User: Which surface of large ribosomal subunit protein eL8, from Candidatus Micrarchaeum, does this 72-residue minibinder cover?

Target: MSKSYVKFEVSKDVMSKTYEALQLARQSGKIKKGVNEATKSIERGAAKLVVMAEDVEPEEVIMHLPQLCEQKKIPFTYVASKKDLGKSIGLSVQCAAVAVEELGGSAHAINDIIAQVTGVSGKPKEQKESKEQKPAEHEHKQEKPQHEHKQEPEAKKEEPKKEKSEEKHEHKAAEQSE

Starting binder: QLYSKKEVFILLREKFENEPELKKEFIRQFGAMGYEVLEILDDPEATPEAFEAWLQEDDEESVRRMSEWLNQ

Predicted complex (target, then binder):
Amino acid sequence: MSKSYVKFEVSKDVMSKTYEALQLARQSGKIKKGVNEATKSIERGAAKLVVMAEDVEPEEVIMHLPQLCEQKKIPFTYVASKKDLGKSIGLSVQCAAVAVEELGGSAHAINDIIAQVTGVSGKPKEQKESKEQKPAEHEHKQEKPQHEHKQEPEAKKEEPKKEKSEEKHEHKAAEQSE
Amino acid sequence: QLYSKKEVFILLREKFENEPELKKEFIRQFGAMGYEVLEILDDPEATPEAFEAWLQEDDEESVRRMSEWLNQ
């Protein structure tokens, strides 16, 4: 009984992985729960994965989410029921949709889910993420980037580069002028 | 009169038990959130605490709007 907003089938294995990934993201990442908050997260571009239940009625409640995700190029997937979705994020009530904004300890699981549901854009090109780069972001982002040019593209990262990117160097300076 | 999140749950549940015809108007005013709220209210096992937990992320404006709706 697929609804109009369910754009593709999702295997039960992927759904199970999704529930587990959400439990991890709730504990160590950041999630938004409910269709209203998921919509806001998508519109802001903060969502990294959107999960929708397949049993939402009426469909009008949720049917805008797949299109919005496609417009914002945000991956999305489905799980079978609102009840299990709510349970996976620690609620004792149903939840129709969830947006994951920060993956936390679920990063590997969520990237795997994305690869399975998109097939192409979920390919983890992120190279070595072996160390979490949790950039203790407080310590010095304010060094007034005078630009030391540390371009170390030493060709050590060999993405089979291909074309060149049109030079958009015009401005990182222009946009951080305040 | 601004109600707390738990009070909104209790008052909305009571109101829709007594006047179920108002559910359509509530949905019209609150949209997707209205549908989600009504689904929680219809769950006989839902508690004010569970409703409060669900609302954590988008609560203050929504609680104010629902309080105002309850007071109209």

Reply: It covers target residues K32 to E37, where a strand turns into a helix, along with the target's P58, V61, K82 and the loop from L91 to C95. The binder meets this surface mainly through helices 3 and 4. All structures and outcomes here are computed, and none has been checked by experiment.

User: The first step mutates the binder with Y35D. What happens?

Reply: Y35D is predicted to weaken binding. The tyrosine, on helix 3, rests against target P58 and V61, whereas the aspartate variant has no reliable placement. A short, charged side chain is probably a poor substitute for a ring on this nonpolar patch. The starting binder remains the parent sequence, meaning the best design so far, on which the next step builds.

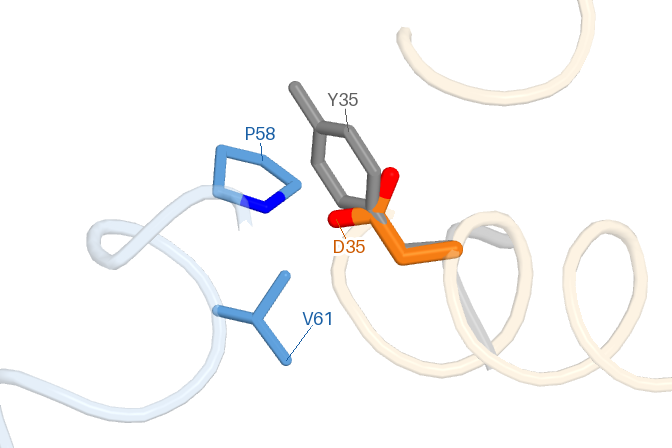
Y35D is overlaid on the earlier pose near target P58 and V61, with the old side chain gray, the new one orange and target residues blue. Only one of the repeated predictions is pictured each time, with dashes for its possible hydrogen bonds; some don't hold up in repeat predictions, and the text doesn't count them.

User: What about R28K with W69F?

Reply: With R28K and W69F, predicted binding is improved. Neither site, on helices 2 and 5 respectively, touches the target consistently before or after. Binder Q56 gains a contact with target E37, so the effect may be indirect, but the contacts do not show which mutation matters. Both enter the parent sequence.

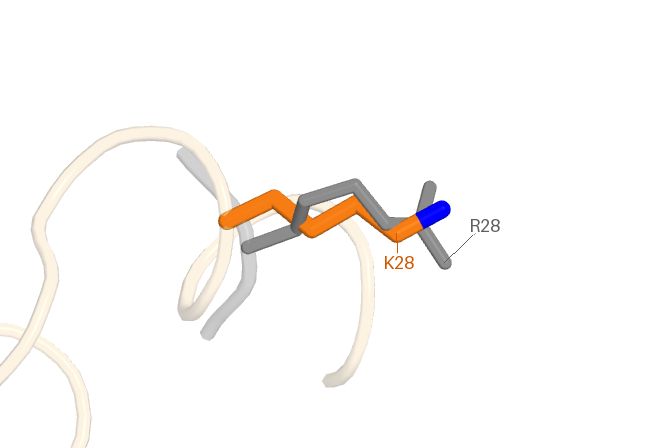
R28K is shown with no target residue close enough to draw.

User: How do E39R and E45D fare?

Reply: E39R with E45D is predicted to be very damaging. Binder E39, on helix 3, forms a salt bridge with target K82, while loop residue E45 only grazes target K83. The variant cannot be placed with confidence. Putting a positive arginine beside a lysine is the likelier cause, although the two mutations are not separated. Neither is kept.

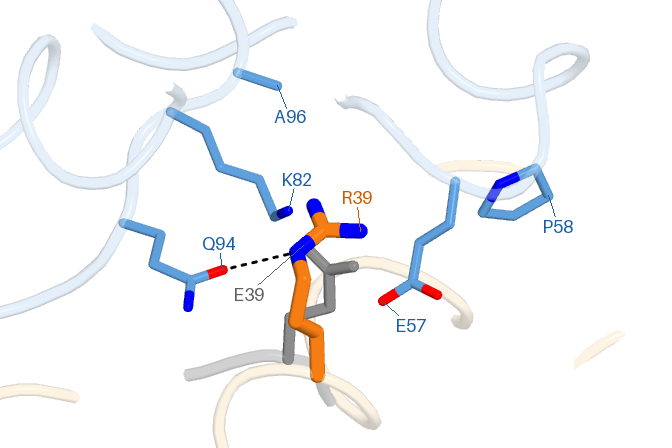
E39R is shown among target E57, P58, K82, Q94 and A96.

User: And E45N together with A53Q?

Reply: The E45N and A53Q variant underperforms in silico, so the parent sequence stands. Binder position 45 trades a marginal contact with target K83 for one with target S92. Position 53, on helix 4, keeps its hydrogen bond to target K33, which uses the binder's backbone and needs no particular side chain. These small differences do not explain the loss.

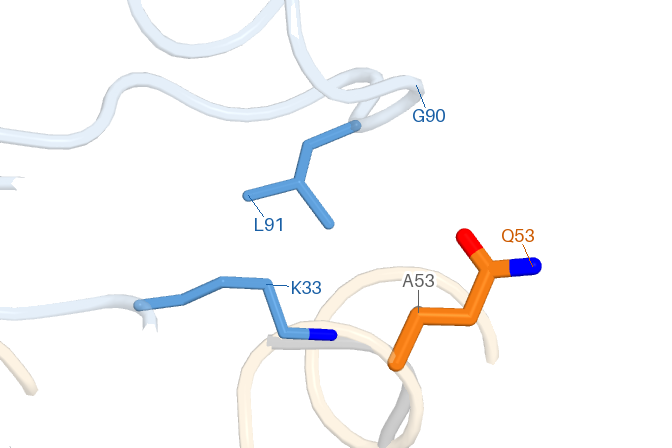
A53Q appears near target K33, G90 and L91, with the old binder overlaid on the new pose.

User: What do E36K and I40P do?

Reply: E36K and I40P are predicted to impair binding severely and are dropped. In the parent sequence, E36 lies against target G34 and V35 and hydrogen bonds to the V35 backbone, while I40 contacts target V93. No dependable complex emerges afterward. Glutamate suits the exposed backbone NH groups at the start of a target helix, whose hydrogen bonds a lysine side chain cannot accept. Proline may also distort binder helix 3, so either mutation could be responsible.

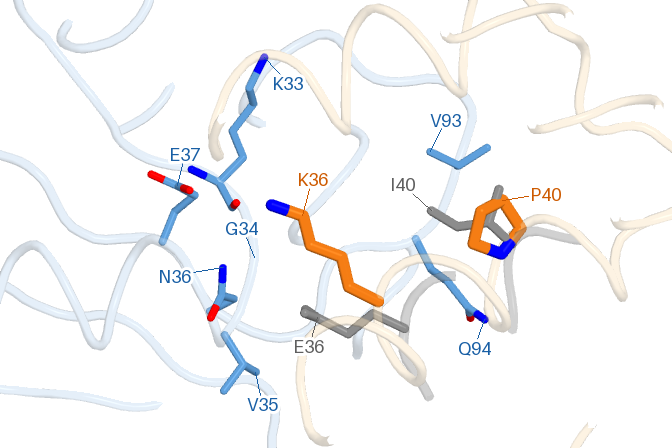
E36K and I40P are overlaid on the earlier pose beside target K33 to E37, V93 and Q94.

User: Suppose E36K comes with A53S and Q56E instead?

Reply: Predicted binding is greatly reduced with E36K, A53S and Q56E, and none is retained. The parent sequence reaches target V35 through E36, target K33 through A53, and target K32 and E37 through loop residue Q56. The variant's position is uncertain. E36K is a suspect shared with the previous step, but the new glutamate could also repel target E37.

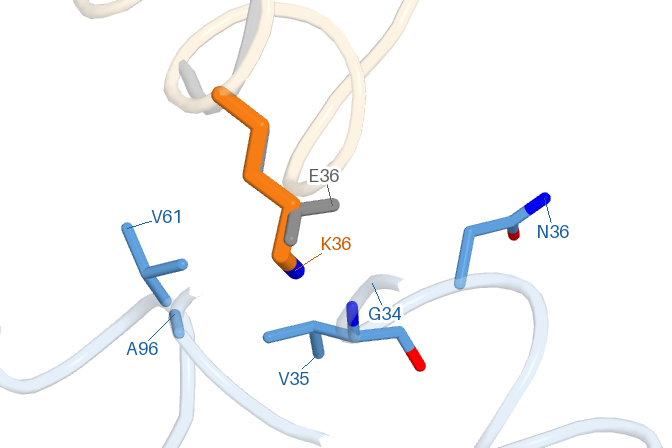
E36K is overlaid on the earlier pose with target G34, V35, N36, V61 and A96.

User: What follows from E39Y, A50H and Q56R?

Reply: Together, E39Y, A50H and Q56R are predicted to weaken binding sharply, leaving the parent sequence as it is. Tyrosine cannot reproduce the salt bridge to target K82. Histidine adds bulk where A50, on helix 4, skims target S92 and V93, and arginine brings positive charge toward target K32. With no trustworthy structure for the variant, the blame cannot be divided.

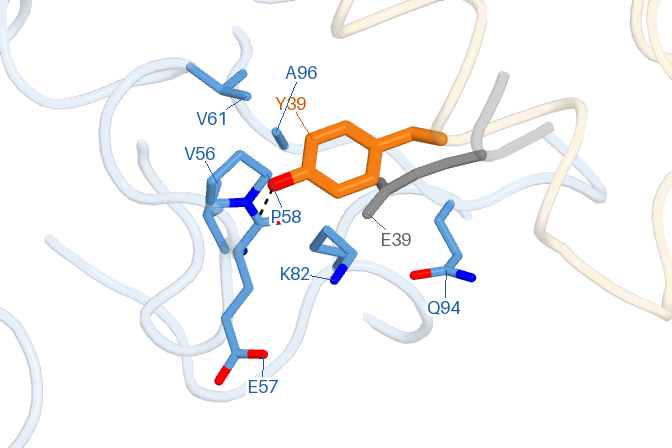
E39Y is shown with target neighbors including E57, P58, V61 and K82.

User: How does Q56Y do alone?

Reply: Q56Y is predicted to be highly damaging and is discarded. Glutamine fits against target K32 and E37, but with tyrosine the binder has no convincing placement. Since this mutation is isolated, position 56 clearly matters to the prediction. A large, rigid ring may fit poorly beside these charged side chains.

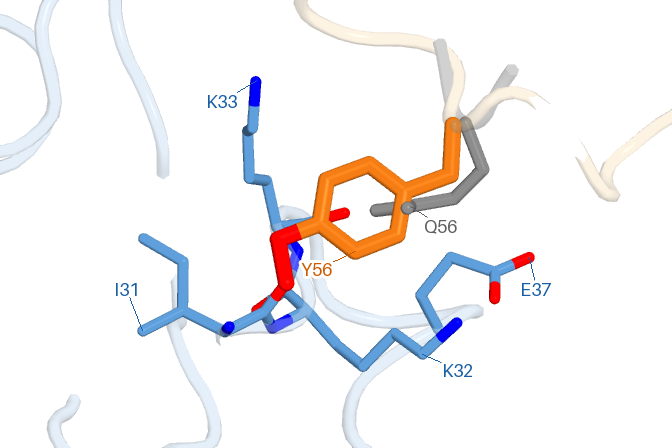
Q56Y is shown beside target I31, K32, K33 and E37.

User: And M33Q alone?

Reply: M33Q is predicted to strengthen binding. Methionine at this helix 3 site hardly reaches target N36, whereas glutamine settles against it. A polar amide is plausibly a better neighbor for asparagine, though no hydrogen bond between them is evident. Q33 joins the parent sequence.

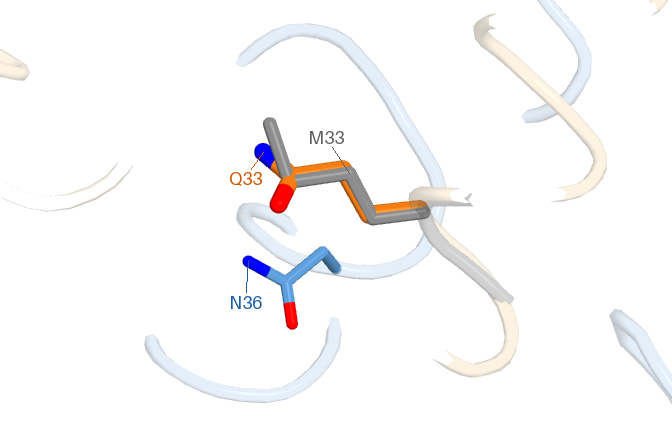
M33Q is shown next to target N36.

User: The next step combines Y35L, D43W and Q56D. What is the result?

Reply: The Y35L, D43W and Q56D variant underperforms badly in silico and is set aside. Leucine removes the ring that covers target P58 and V61. Tryptophan enlarges a loop residue that only brushes target K83 and S92. Aspartate replaces a glutamine that now hydrogen bonds to the target K33 backbone as well as touching target K32 and E37. The new complex is too uncertain to single out a cause.

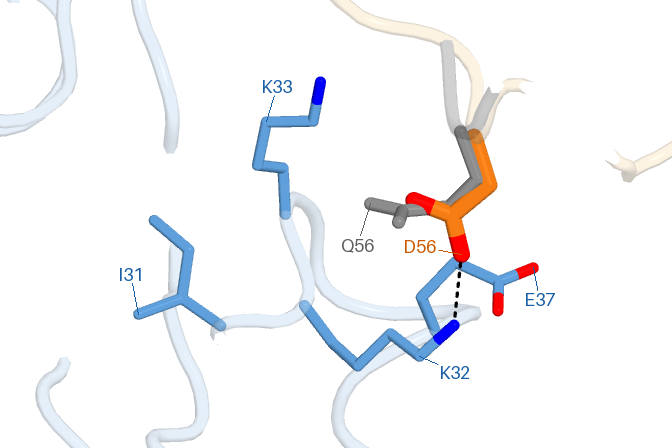
Q56D is shown with target I31, K32, K33 and E37.

User: What if Q56D accompanies W54F and L55F?

Reply: W54F, L55F and Q56D are predicted to improve binding, and all three are carried forward. On helix 4, W54 contacts target L91 and V93, while the smaller F54 lies against target G34. Loop position 55 touches target K33 only lightly either way. D56 gives up the glutamine's hydrogen bond and forms a salt bridge with target K32, despite sitting near the negative target E37.

That bridge may help, but no mutation is isolated here. The result does suggest that Y35L or D43W contributes to the previous loss, unless D56 depends on its new neighbors.

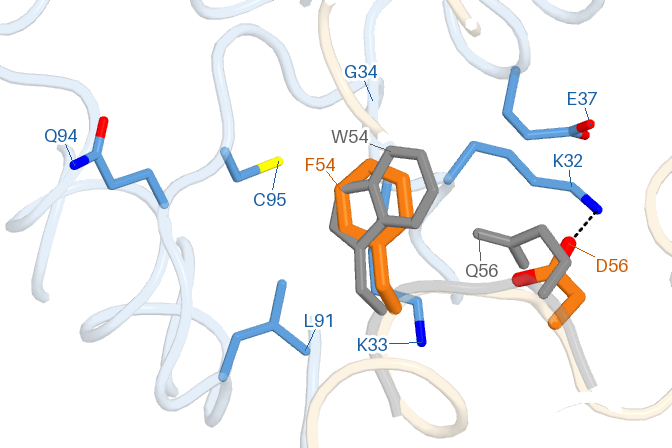
W54F and Q56D are shown with target K32, K33, G34, E37, L91, Q94 and C95.

User: How about K28M, Y35K and A46I?

Reply: K28M, Y35K and A46I leave predicted binding much reduced, so none is adopted. Binder K28 has no lasting target contact, and loop residue A46 scarcely meets target V93. The variant cannot be positioned reliably. Losing Y35 from target P58 and V61 is the most plausible cause, consistent with the aspartate and leucine variants.

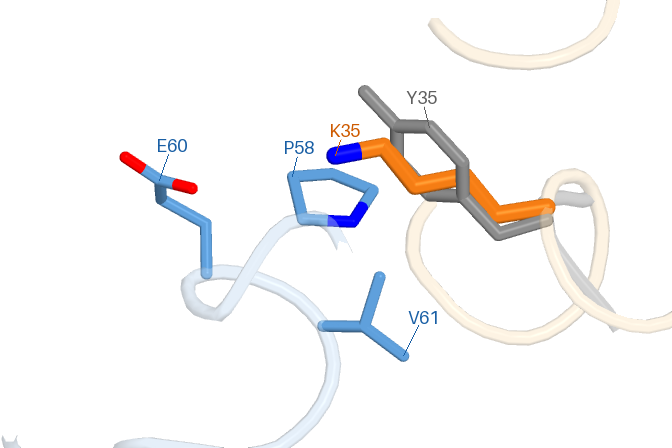
Y35K is overlaid on the earlier pose near target P58, E60 and V61.

User: What do the predictions say about A50D with V63A?

Reply: A50D with V63A outperforms the parent sequence in silico and takes its place. Binder position 50 stays at the fringe of target S92 and V93, and position 63, on helix 5, has no consistent target contact with either side chain. The contacts offer no explanation for the gain.

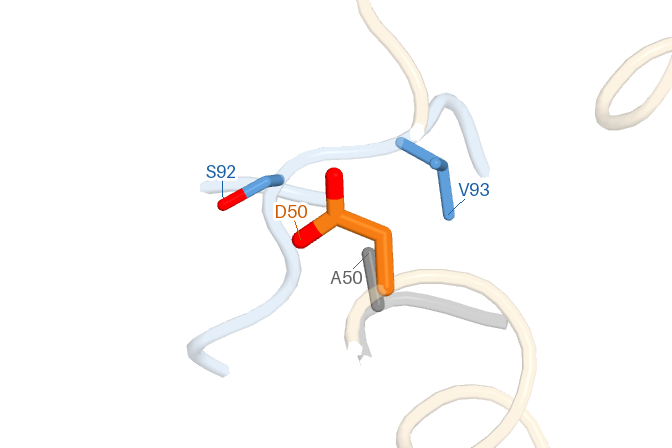
A50D is shown beside target S92 and V93.

User: And E25M, E36N and D43R?

Reply: E25M, E36N and D43R are predicted to impair binding heavily and are not kept. Binder E25, on helix 2, makes no regular target contact, and D43 just grazes target V93. E36 is the only one firmly engaged, so the shorter, neutral asparagine may fail to replace its hold on target G34 and V35. No credible bound arrangement is available to confirm this.

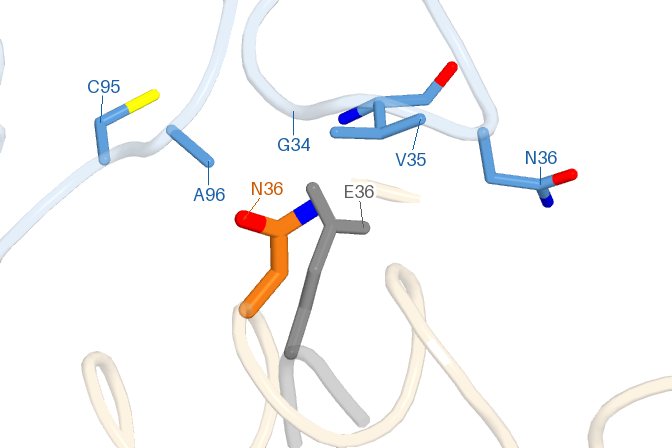
E36N is shown with target G34, V35, N36, C95 and A96.

User: What happens with Q33S and E36D?

Reply: Q33S with E36D is predicted to weaken binding greatly, and the parent sequence is retained. S33 still touches target N36. D36 keeps the contacts with target G34 and V35 and hydrogen bonds to the backbones of both target V35 and N36. Binder A32 also gains target N36, and binder F54 gains target K33. The contacts do not account for the loss. Shorter side chains might draw the binder into a less favorable fit, but that is conjecture.

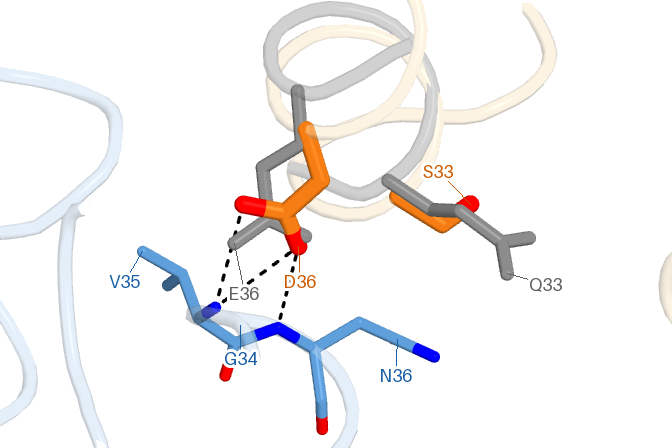
E36D and Q33S are shown against target G34, V35 and N36.

User: What about A32S, E39L and R64M?

Reply: The combination of A32S, E39L and R64M is predicted to be strongly damaging and is dropped. On helix 3, S32 keeps the alanine's contact with target V35 and adds target V61. Binder Y35 gains contacts with target V56 and E57, including a hydrogen bond to the E57 backbone, while position 64 on helix 5 remains unengaged. L39 still touches target K82, but the salt bridge is gone. That loss may outweigh the added contacts, though a polar serine between valines could also cost something.

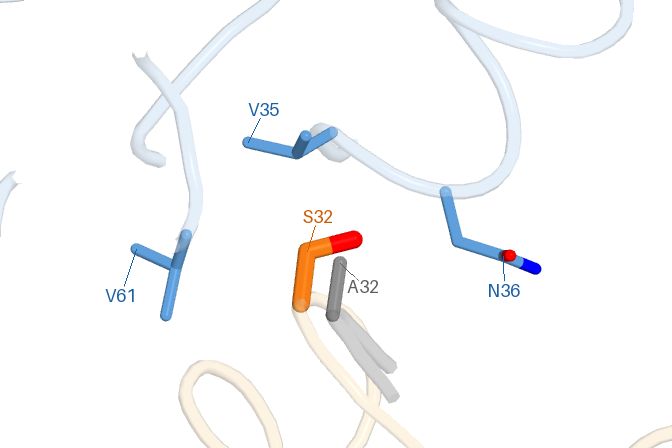
A32S is shown near target V35, N36 and V61.

User: Which design is best overall?

Reply: The one carrying R28K, M33Q, A50D, W54F, L55F, Q56D, V63A and W69F. It far outperforms the starting binder in silico, and its interface is predicted with confidence.

Final binder: QLYSKKEVFILLREKFENEPELKKEFIKQFGAQGYEVLEILDDPEATPEDFEAFFDEDDEESARRMSEFLNQ

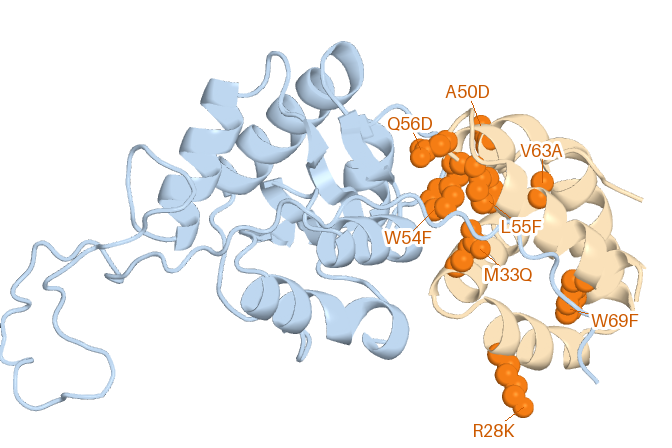
The final complex shows the target in pale blue and the binder in pale orange, with side chains that differ from the start as orange spheres.

User: What does this target want from a binder?

Reply: The predictions favor an interface built on binder helix 3: aromatic Y35 over target P58 and V61, glutamate 36 at the target V35 backbone, and acidic E39 paired with target K82. Glutamine 33 is preferred over methionine beside target N36. Small A32 and hydrophobic I40 cover target V35 and V93 respectively, though neither is varied alone.

Further along the binder, the favored design has the A53 backbone bonded to target K33, F54 against target G34, and a short acidic side chain at 56 facing target K32. Support for the last two comes only in combination with L55F.

The predictions argue against removing the ring at binder position 35 or adding one at 56. Combined mutations also caution against proline in helix 3, losing the negative charge at 39, and replacing E36, even with aspartate. Extra contacts alone do not ensure better predicted binding.